Target, a lipocalin-like domain-containing protein: MKKVLLLMLSVAFFASCSPTQNAAKQSAKDFRGDWTLTSVTPREAGIQITSLFNQAPQSCFVGSSWHLVANNNSGNYIFNNVSCSSEPNKINWHMTNENGVNYFWFKRIAAGEKAKNVLTGYKLKVENISDYQAHLSQEVPVGNQKTIIDYYFTKTSK

Starting minibinder: MDVILRKGNTVYVFVLKSNGRYALYSFPAPKGSKEEKEFIEFVLKHPDKKDSRYSLLQEFPAEKF

All structures and outcomes here are a model's predictions, plausible but untested by experiment.

## Candidate 1

Problem: Do asparagine in place of Leu57 and histidine in place of Gln58 reduce the binder's affinity?

Solution: No, predicted affinity is about the same, and the starting design remains the running best. His58 gains a hydrogen bond to the backbone of target Gly143, while Asn57 gives up a marginal contact there.

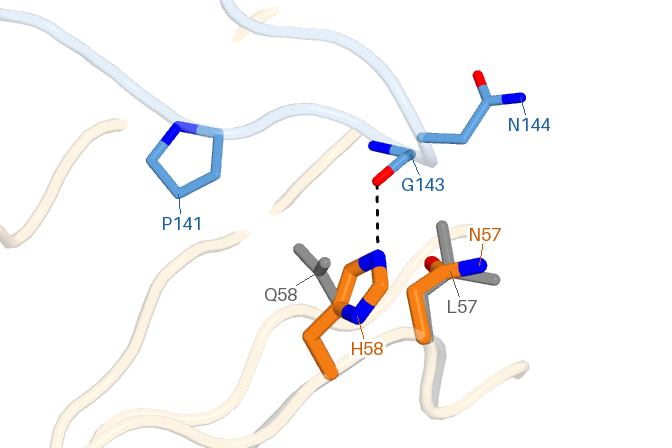
Replacements Asn57 and His58 (orange, old side chains gray) with target Pro141 and Gly143 (blue). Only one of the repeated predictions is pictured each time, with dashes for its possible hydrogen bonds; the text follows the consensus of the predictions, so the two can differ.

## Candidate 2

Problem: True or false: valine in place of Ile4, alanine in place of Gly8 and aspartate in place of Glu63 loosen binding.

Solution: False; predicted binding is roughly equal, and nothing is kept. Val4 preserves backbone pairing with target Thr50 and Ser51, and Asp63 still rests against target Trp105 and Lys123.

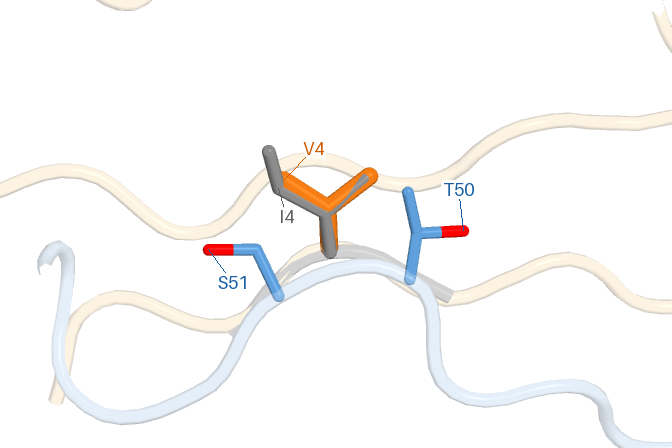
Valine in place of Ile4, with target Thr50 and Ser51.

## Candidate 3

Problem: Predict how leucine in place of Asp2, aspartate in place of Glu63 and valine in place of Phe65 affect complex formation.

Solution: It is predicted to be disfavoured, with no reliable bound structure. In the running best, Asp2 pairs with the backbone of target Phe53 and Asn54, and Phe65 nestles among target Trp93, His94, Trp105 and Phe106. Either anchor may be disturbed.

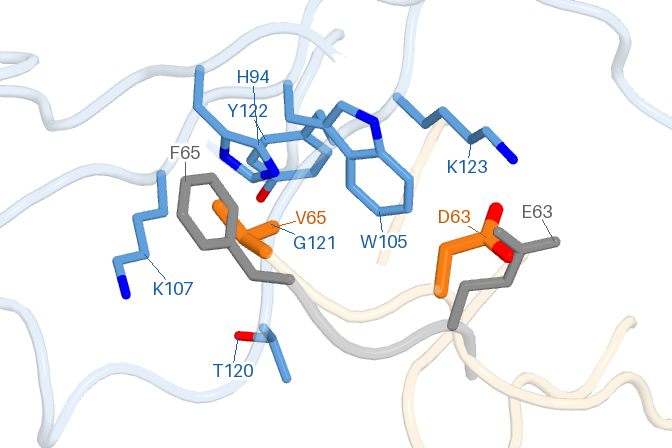
Replacements Asp63 and Val65, with target His94, Trp105 and Lys123.

## Candidate 4

Problem: Do valine in place of Ile4, glutamine in place of Leu24 and glutamate in place of Gln58 reduce affinity?

Solution: No, predicted affinity rises greatly, and all three enter the running best. On the third strand, Gln24 hydrogen-bonds to the backbone of target Pro141, which leucine only grazed. That bond may explain the gain, since Val4 keeps its backbone pairing and Glu58 makes no lasting contact, but it is not tested alone.

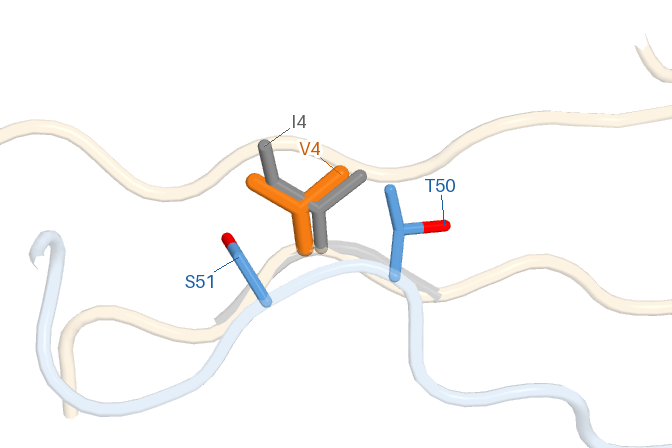
Valine in place of Ile4, with target Thr50 and Ser51.

## Candidate 5

Problem: True or false: glutamine in place of both Val4 and Gly8, with asparagine in place of Leu44, loosens binding.

Solution: True, predicted binding is far weaker, and the binder's placement is uncertain. Gly8 and Leu44 hardly meet the target, so one suspect is the loss of strand-favouring valine against target Thr50.

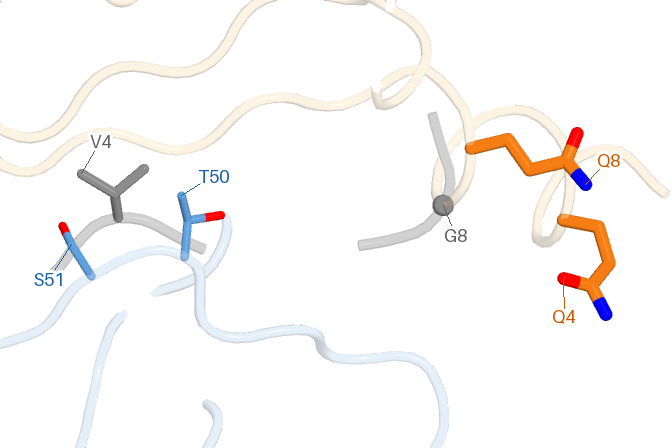
Replacements Gln4 and Gln8, overlaid on the running best's pose, with target Thr50 and Ser51.

## Candidate 6

Problem: Predict how aspartate in place of Asn19, glutamate in place of Lys31 and proline in place of Lys64 affect complex formation.

Solution: It is predicted to be favoured, and all three loop replacements are kept. Glu31 hydrogen-bonds to target Gln48 as lysine did, while Asp19 and Pro64 add no contacts, leaving the gain largely unexplained. A more negative binder may suit this lysine-rich target.

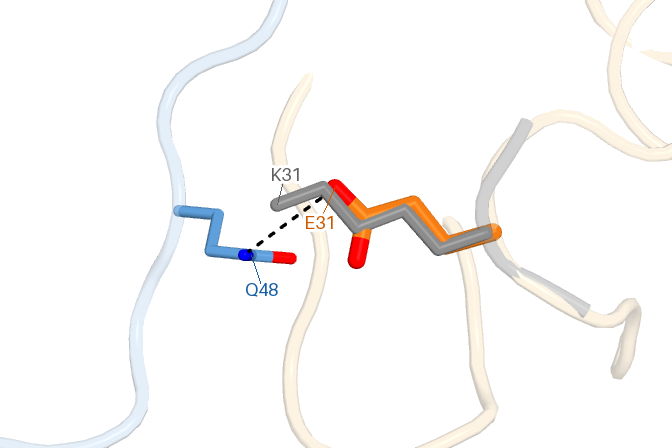
Glutamate in place of Lys31, with target Gln48.

## Candidate 7

Problem: Do proline in place of Glu31 and aspartate in place of Glu63 reduce affinity?

Solution: Yes, predicted affinity falls sharply. Proline loses the hydrogen bond to target Gln48, whereas Asp63 retains a salt bridge with target Lys123, making position 31 the likelier cause.

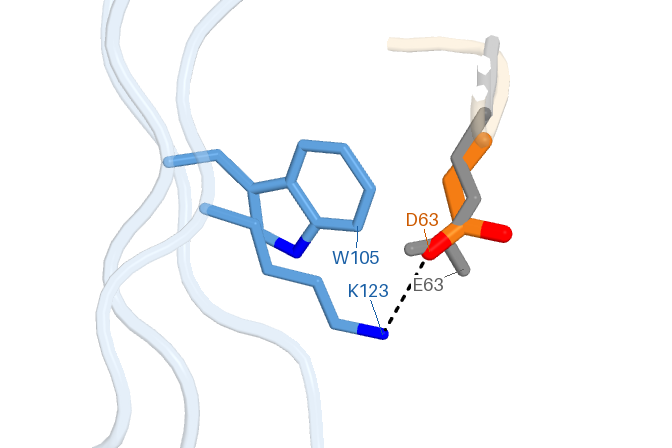
Aspartate in place of Glu63, with target Trp105 and Lys123.

## Candidate 8

Problem: True or false: leucine in place of Arg6 and aspartate in place of Glu31 loosen binding.

Solution: True, modelled binding is much weaker. Leu6 maintains backbone pairing with target Gln48, but Asp31 loses its hydrogen bond to that residue, perhaps because it is one carbon shorter.

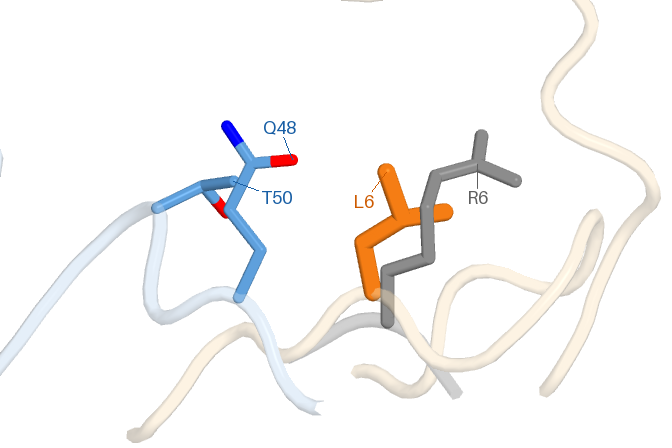
Leucine in place of Arg6, with target Gln48 and Thr50.

## Candidate 9

Problem: Predict how valine in place of Leu5 and isoleucine in place of Phe65 affect complex formation.

Solution: It is predicted to be strongly disfavoured. Val5 no longer reaches target Ile47 or Val140, and Ile65 loses target Trp93, His94 and Phe106. Smaller side chains probably underfill both sites.

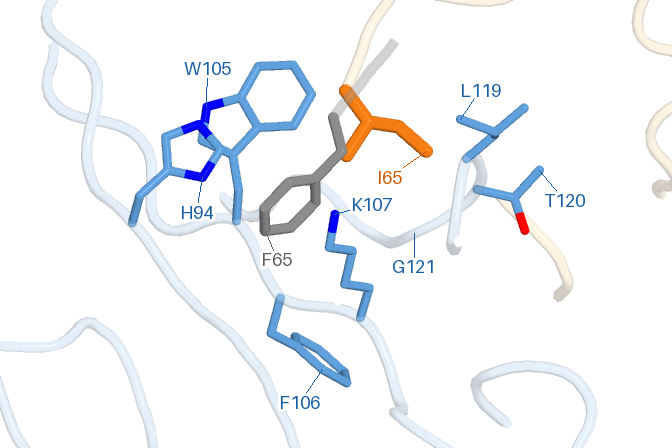
Isoleucine in place of Phe65, with target His94, Trp105 and Phe106.

## Candidate 10

Problem: Do arginine in place of Leu16 and valine in place of Phe65 reduce affinity?

Solution: Yes, the predicted drop is large. Position 16 only skims the target either way. Val65 loses all its aromatic partners and the backbone bond to target Leu119, suggesting that the ring matters.

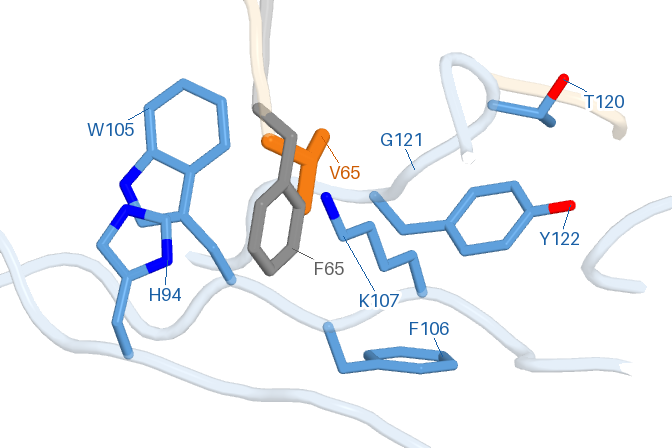
Valine in place of Phe65, with target Trp105, Lys107 and Gly121.

## Candidate 11

Problem: True or false: threonine in place of both Leu5 and Arg6, with isoleucine in place of Phe65, loosens binding.

Solution: True, binding is expected to be far weaker, and no dependable arrangement emerges. Removing both the aromatic ring and Leu5's hydrophobic reach toward target Ile47 plausibly weakens two anchors at once.

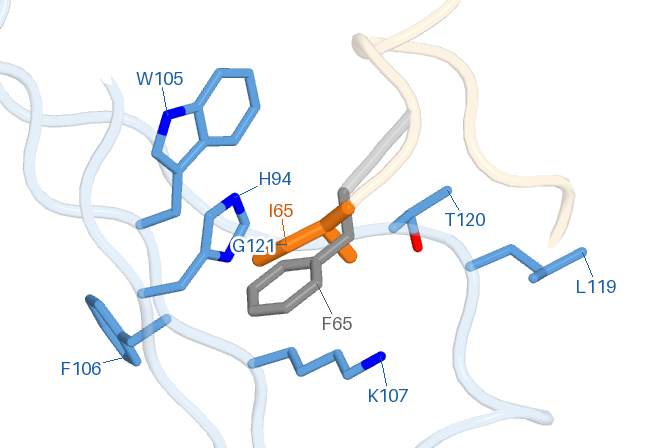
Isoleucine in place of Phe65, with target His94, Trp105 and Phe106.

## Candidate 12

Problem: Predict how valine in place of Met1, glutamine in place of Asp2 and leucine in place of Tyr22 affect complex formation.

Solution: It is predicted to be disfavoured. Val1 trades target Val140 and Pro141 for Gln138. Gln2 keeps its backbone pairing but loses the hydrogen bond to target Tyr122, and Leu22 gives up a faint contact there. Any of these could contribute.

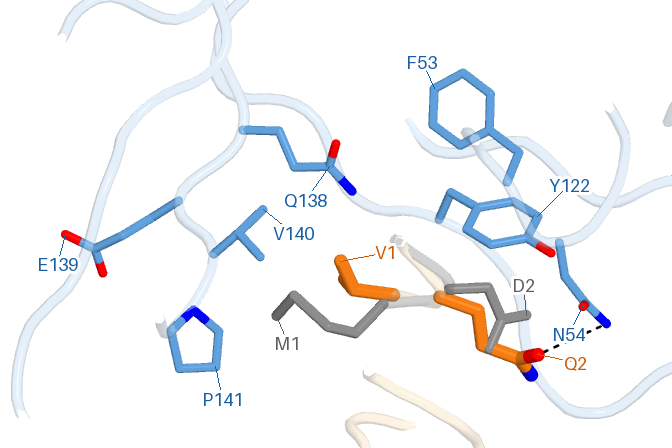
Replacements Val1 and Gln2, with target Asn54, Tyr122 and Val140.

## Candidate 13

Problem: Do arginine in place of Leu5, leucine in place of Phe14 and phenylalanine in place of Gln24 reduce affinity?

Solution: Yes, computed affinity falls steeply, and the new contacts cannot be trusted. Arginine would bring charge among target Ile47, Val140 and Val142, and phenylalanine cannot reproduce Gln24's hydrogen bond.

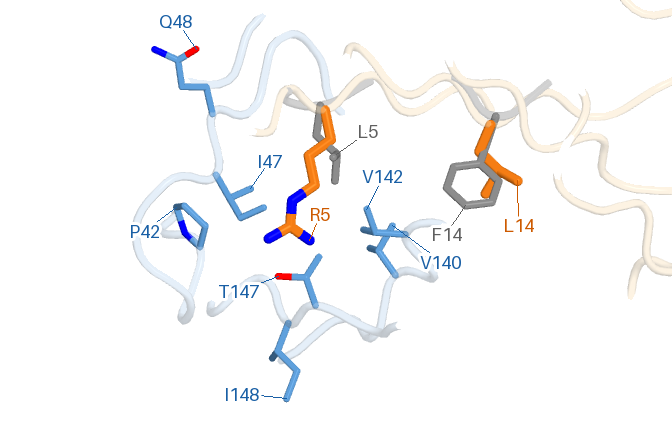
Replacements Arg5 and Leu14, overlaid on the running best's pose, with target Ile47, Val140 and Val142.

## Candidate 14

Problem: True or false: arginine in place of Met1, valine in place of Phe14 and tyrosine in place of Pro64 loosen binding.

Solution: True, predicted binding is weaker. Arg1 loses methionine's hydrophobic packing against target Val140 and Pro141, and Val14 touches only the latter. Tyr64's closer contact with target Leu119 and Thr120 apparently does not compensate.

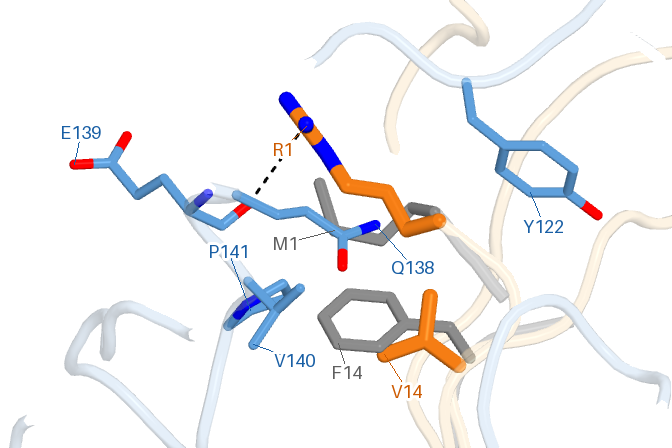
Replacements Arg1 and Val14, with target Val140 and Pro141.

## Candidate 15

Problem: Predict how asparagine in place of Glu63, methionine in place of Pro64 and glutamine in place of Phe65 affect complex formation.

Solution: It is predicted to be heavily disfavoured, with the bound geometry unresolved. Neutral asparagine cannot form the salt bridge to target Lys123, and polar glutamine probably suits the aromatic site poorly.

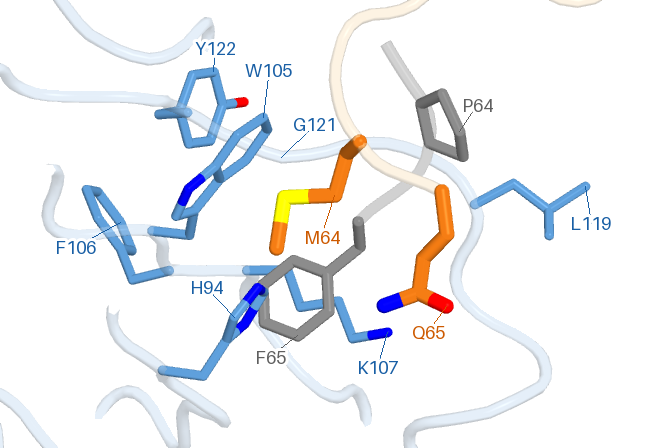
Replacements Met64 and Gln65, with target His94, Trp105 and Leu119.

## Candidate 16

Problem: Do lysine in place of Leu44, arginine in place of Glu58 and phenylalanine in place of Glu63 reduce affinity?

Solution: Yes, predicted affinity declines. Lys44 and Arg58 gain hydrogen bonds to target Asn54 and Gly143 respectively, but Phe63 leaves target Trp105 and Lys123. The lost salt bridge or added positive charge may outweigh the gains.

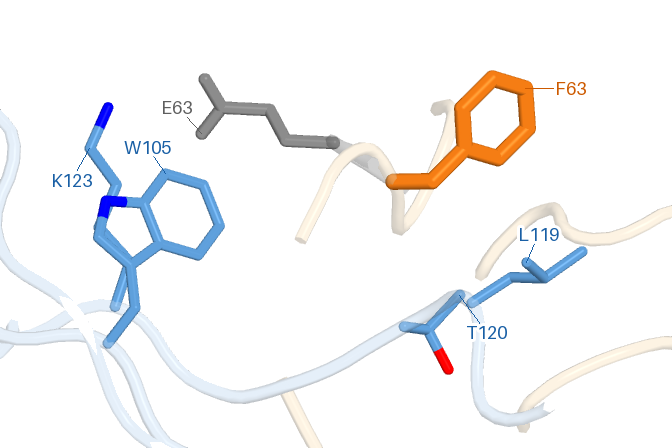
Phenylalanine in place of Glu63, with target Trp105 and Lys123.

## Candidate 17

Problem: True or false: isoleucine in place of Leu5 and serine in place of Gly8 loosen binding.

Solution: True, modelled binding is weaker. Ser8 brushes target Gly46 just as glycine does. Ile5, like valine earlier, loses target Ile47, suggesting that branching next to the backbone fits poorly here.

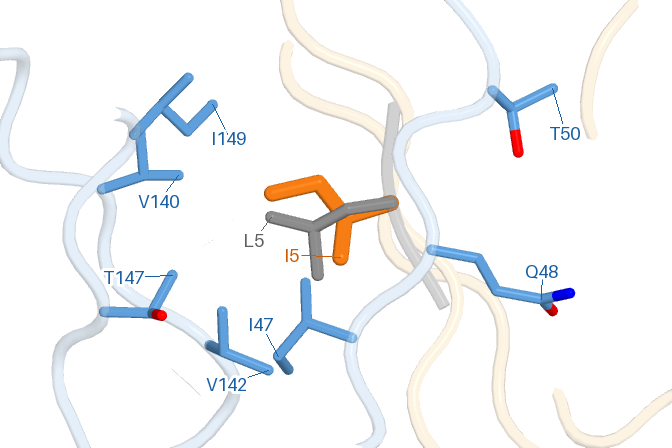
Isoleucine in place of Leu5, with target Ile47, Val140 and Val142.

## Candidate 18

Problem: Predict how isoleucine in place of Phe14 and alanine in place of Val15 affect complex formation.

Solution: It is predicted to be favoured, and both second-strand replacements are kept. Ile14 holds target Pro141 but loses Val140, and position 15 stays off the interface. Binder Gln24 now lies against target Pro141 and hydrogen-bonds to Gly143's backbone. Candidate 14 shows that shift too, so contacts alone do not explain the gain.

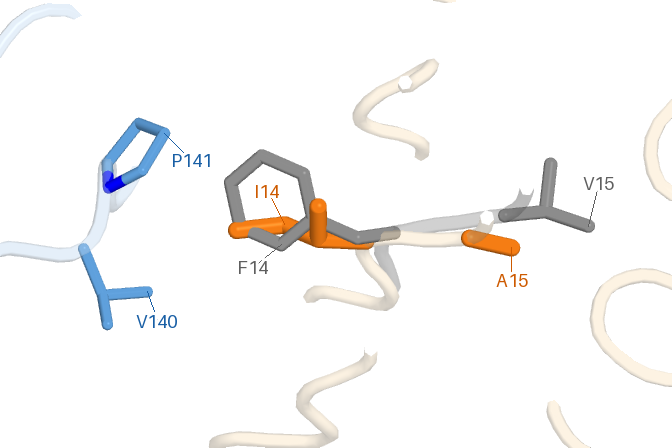
Replacements Ile14 and Ala15, with target Val140 and Pro141.

## What the target wants

The overall best, combining candidates 4, 6 and 18, is predicted to bind far better than the start: MDVVLRKGNTVYVIALKSDGRYAQYSFPAPEGSKEEKEFIEFVLKHPDKKDSRYSLLEEFPAEPF

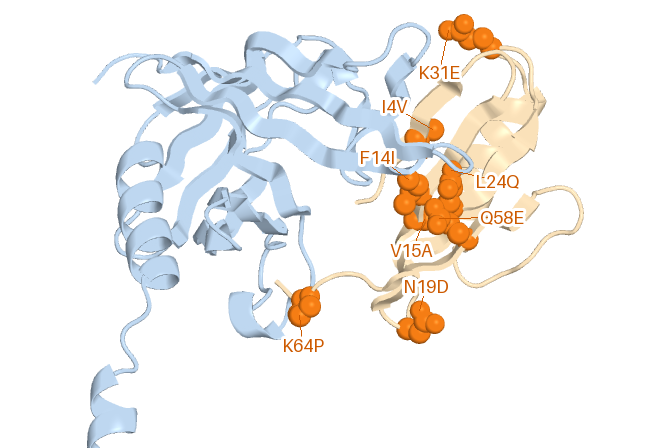
The final complex, with the target pale blue, the binder pale orange and changed side chains as orange spheres.

The predictions favour a binder whose residues 2 to 6 pair with the target's backbone between Gln48 and Asn54. Valine or isoleucine suits position 4, and leucine at position 5 reaches target Ile47. Around target Pro141, they favour hydrophobic Met1 and Ile14 alongside a hydrogen-bonding Gln24. In the binder's tail, they favour aromatic Phe65 against target Trp105 and its neighbours, and an acid at position 63 beside target Lys123. Position 31 appears to need a polar side chain long enough to reach target Gln48.

Although every replacement is tested alongside others, the predictions argue against smaller or polar residues at binder position 65, charged or beta-branched residues at 5, and proline or aspartate at 31.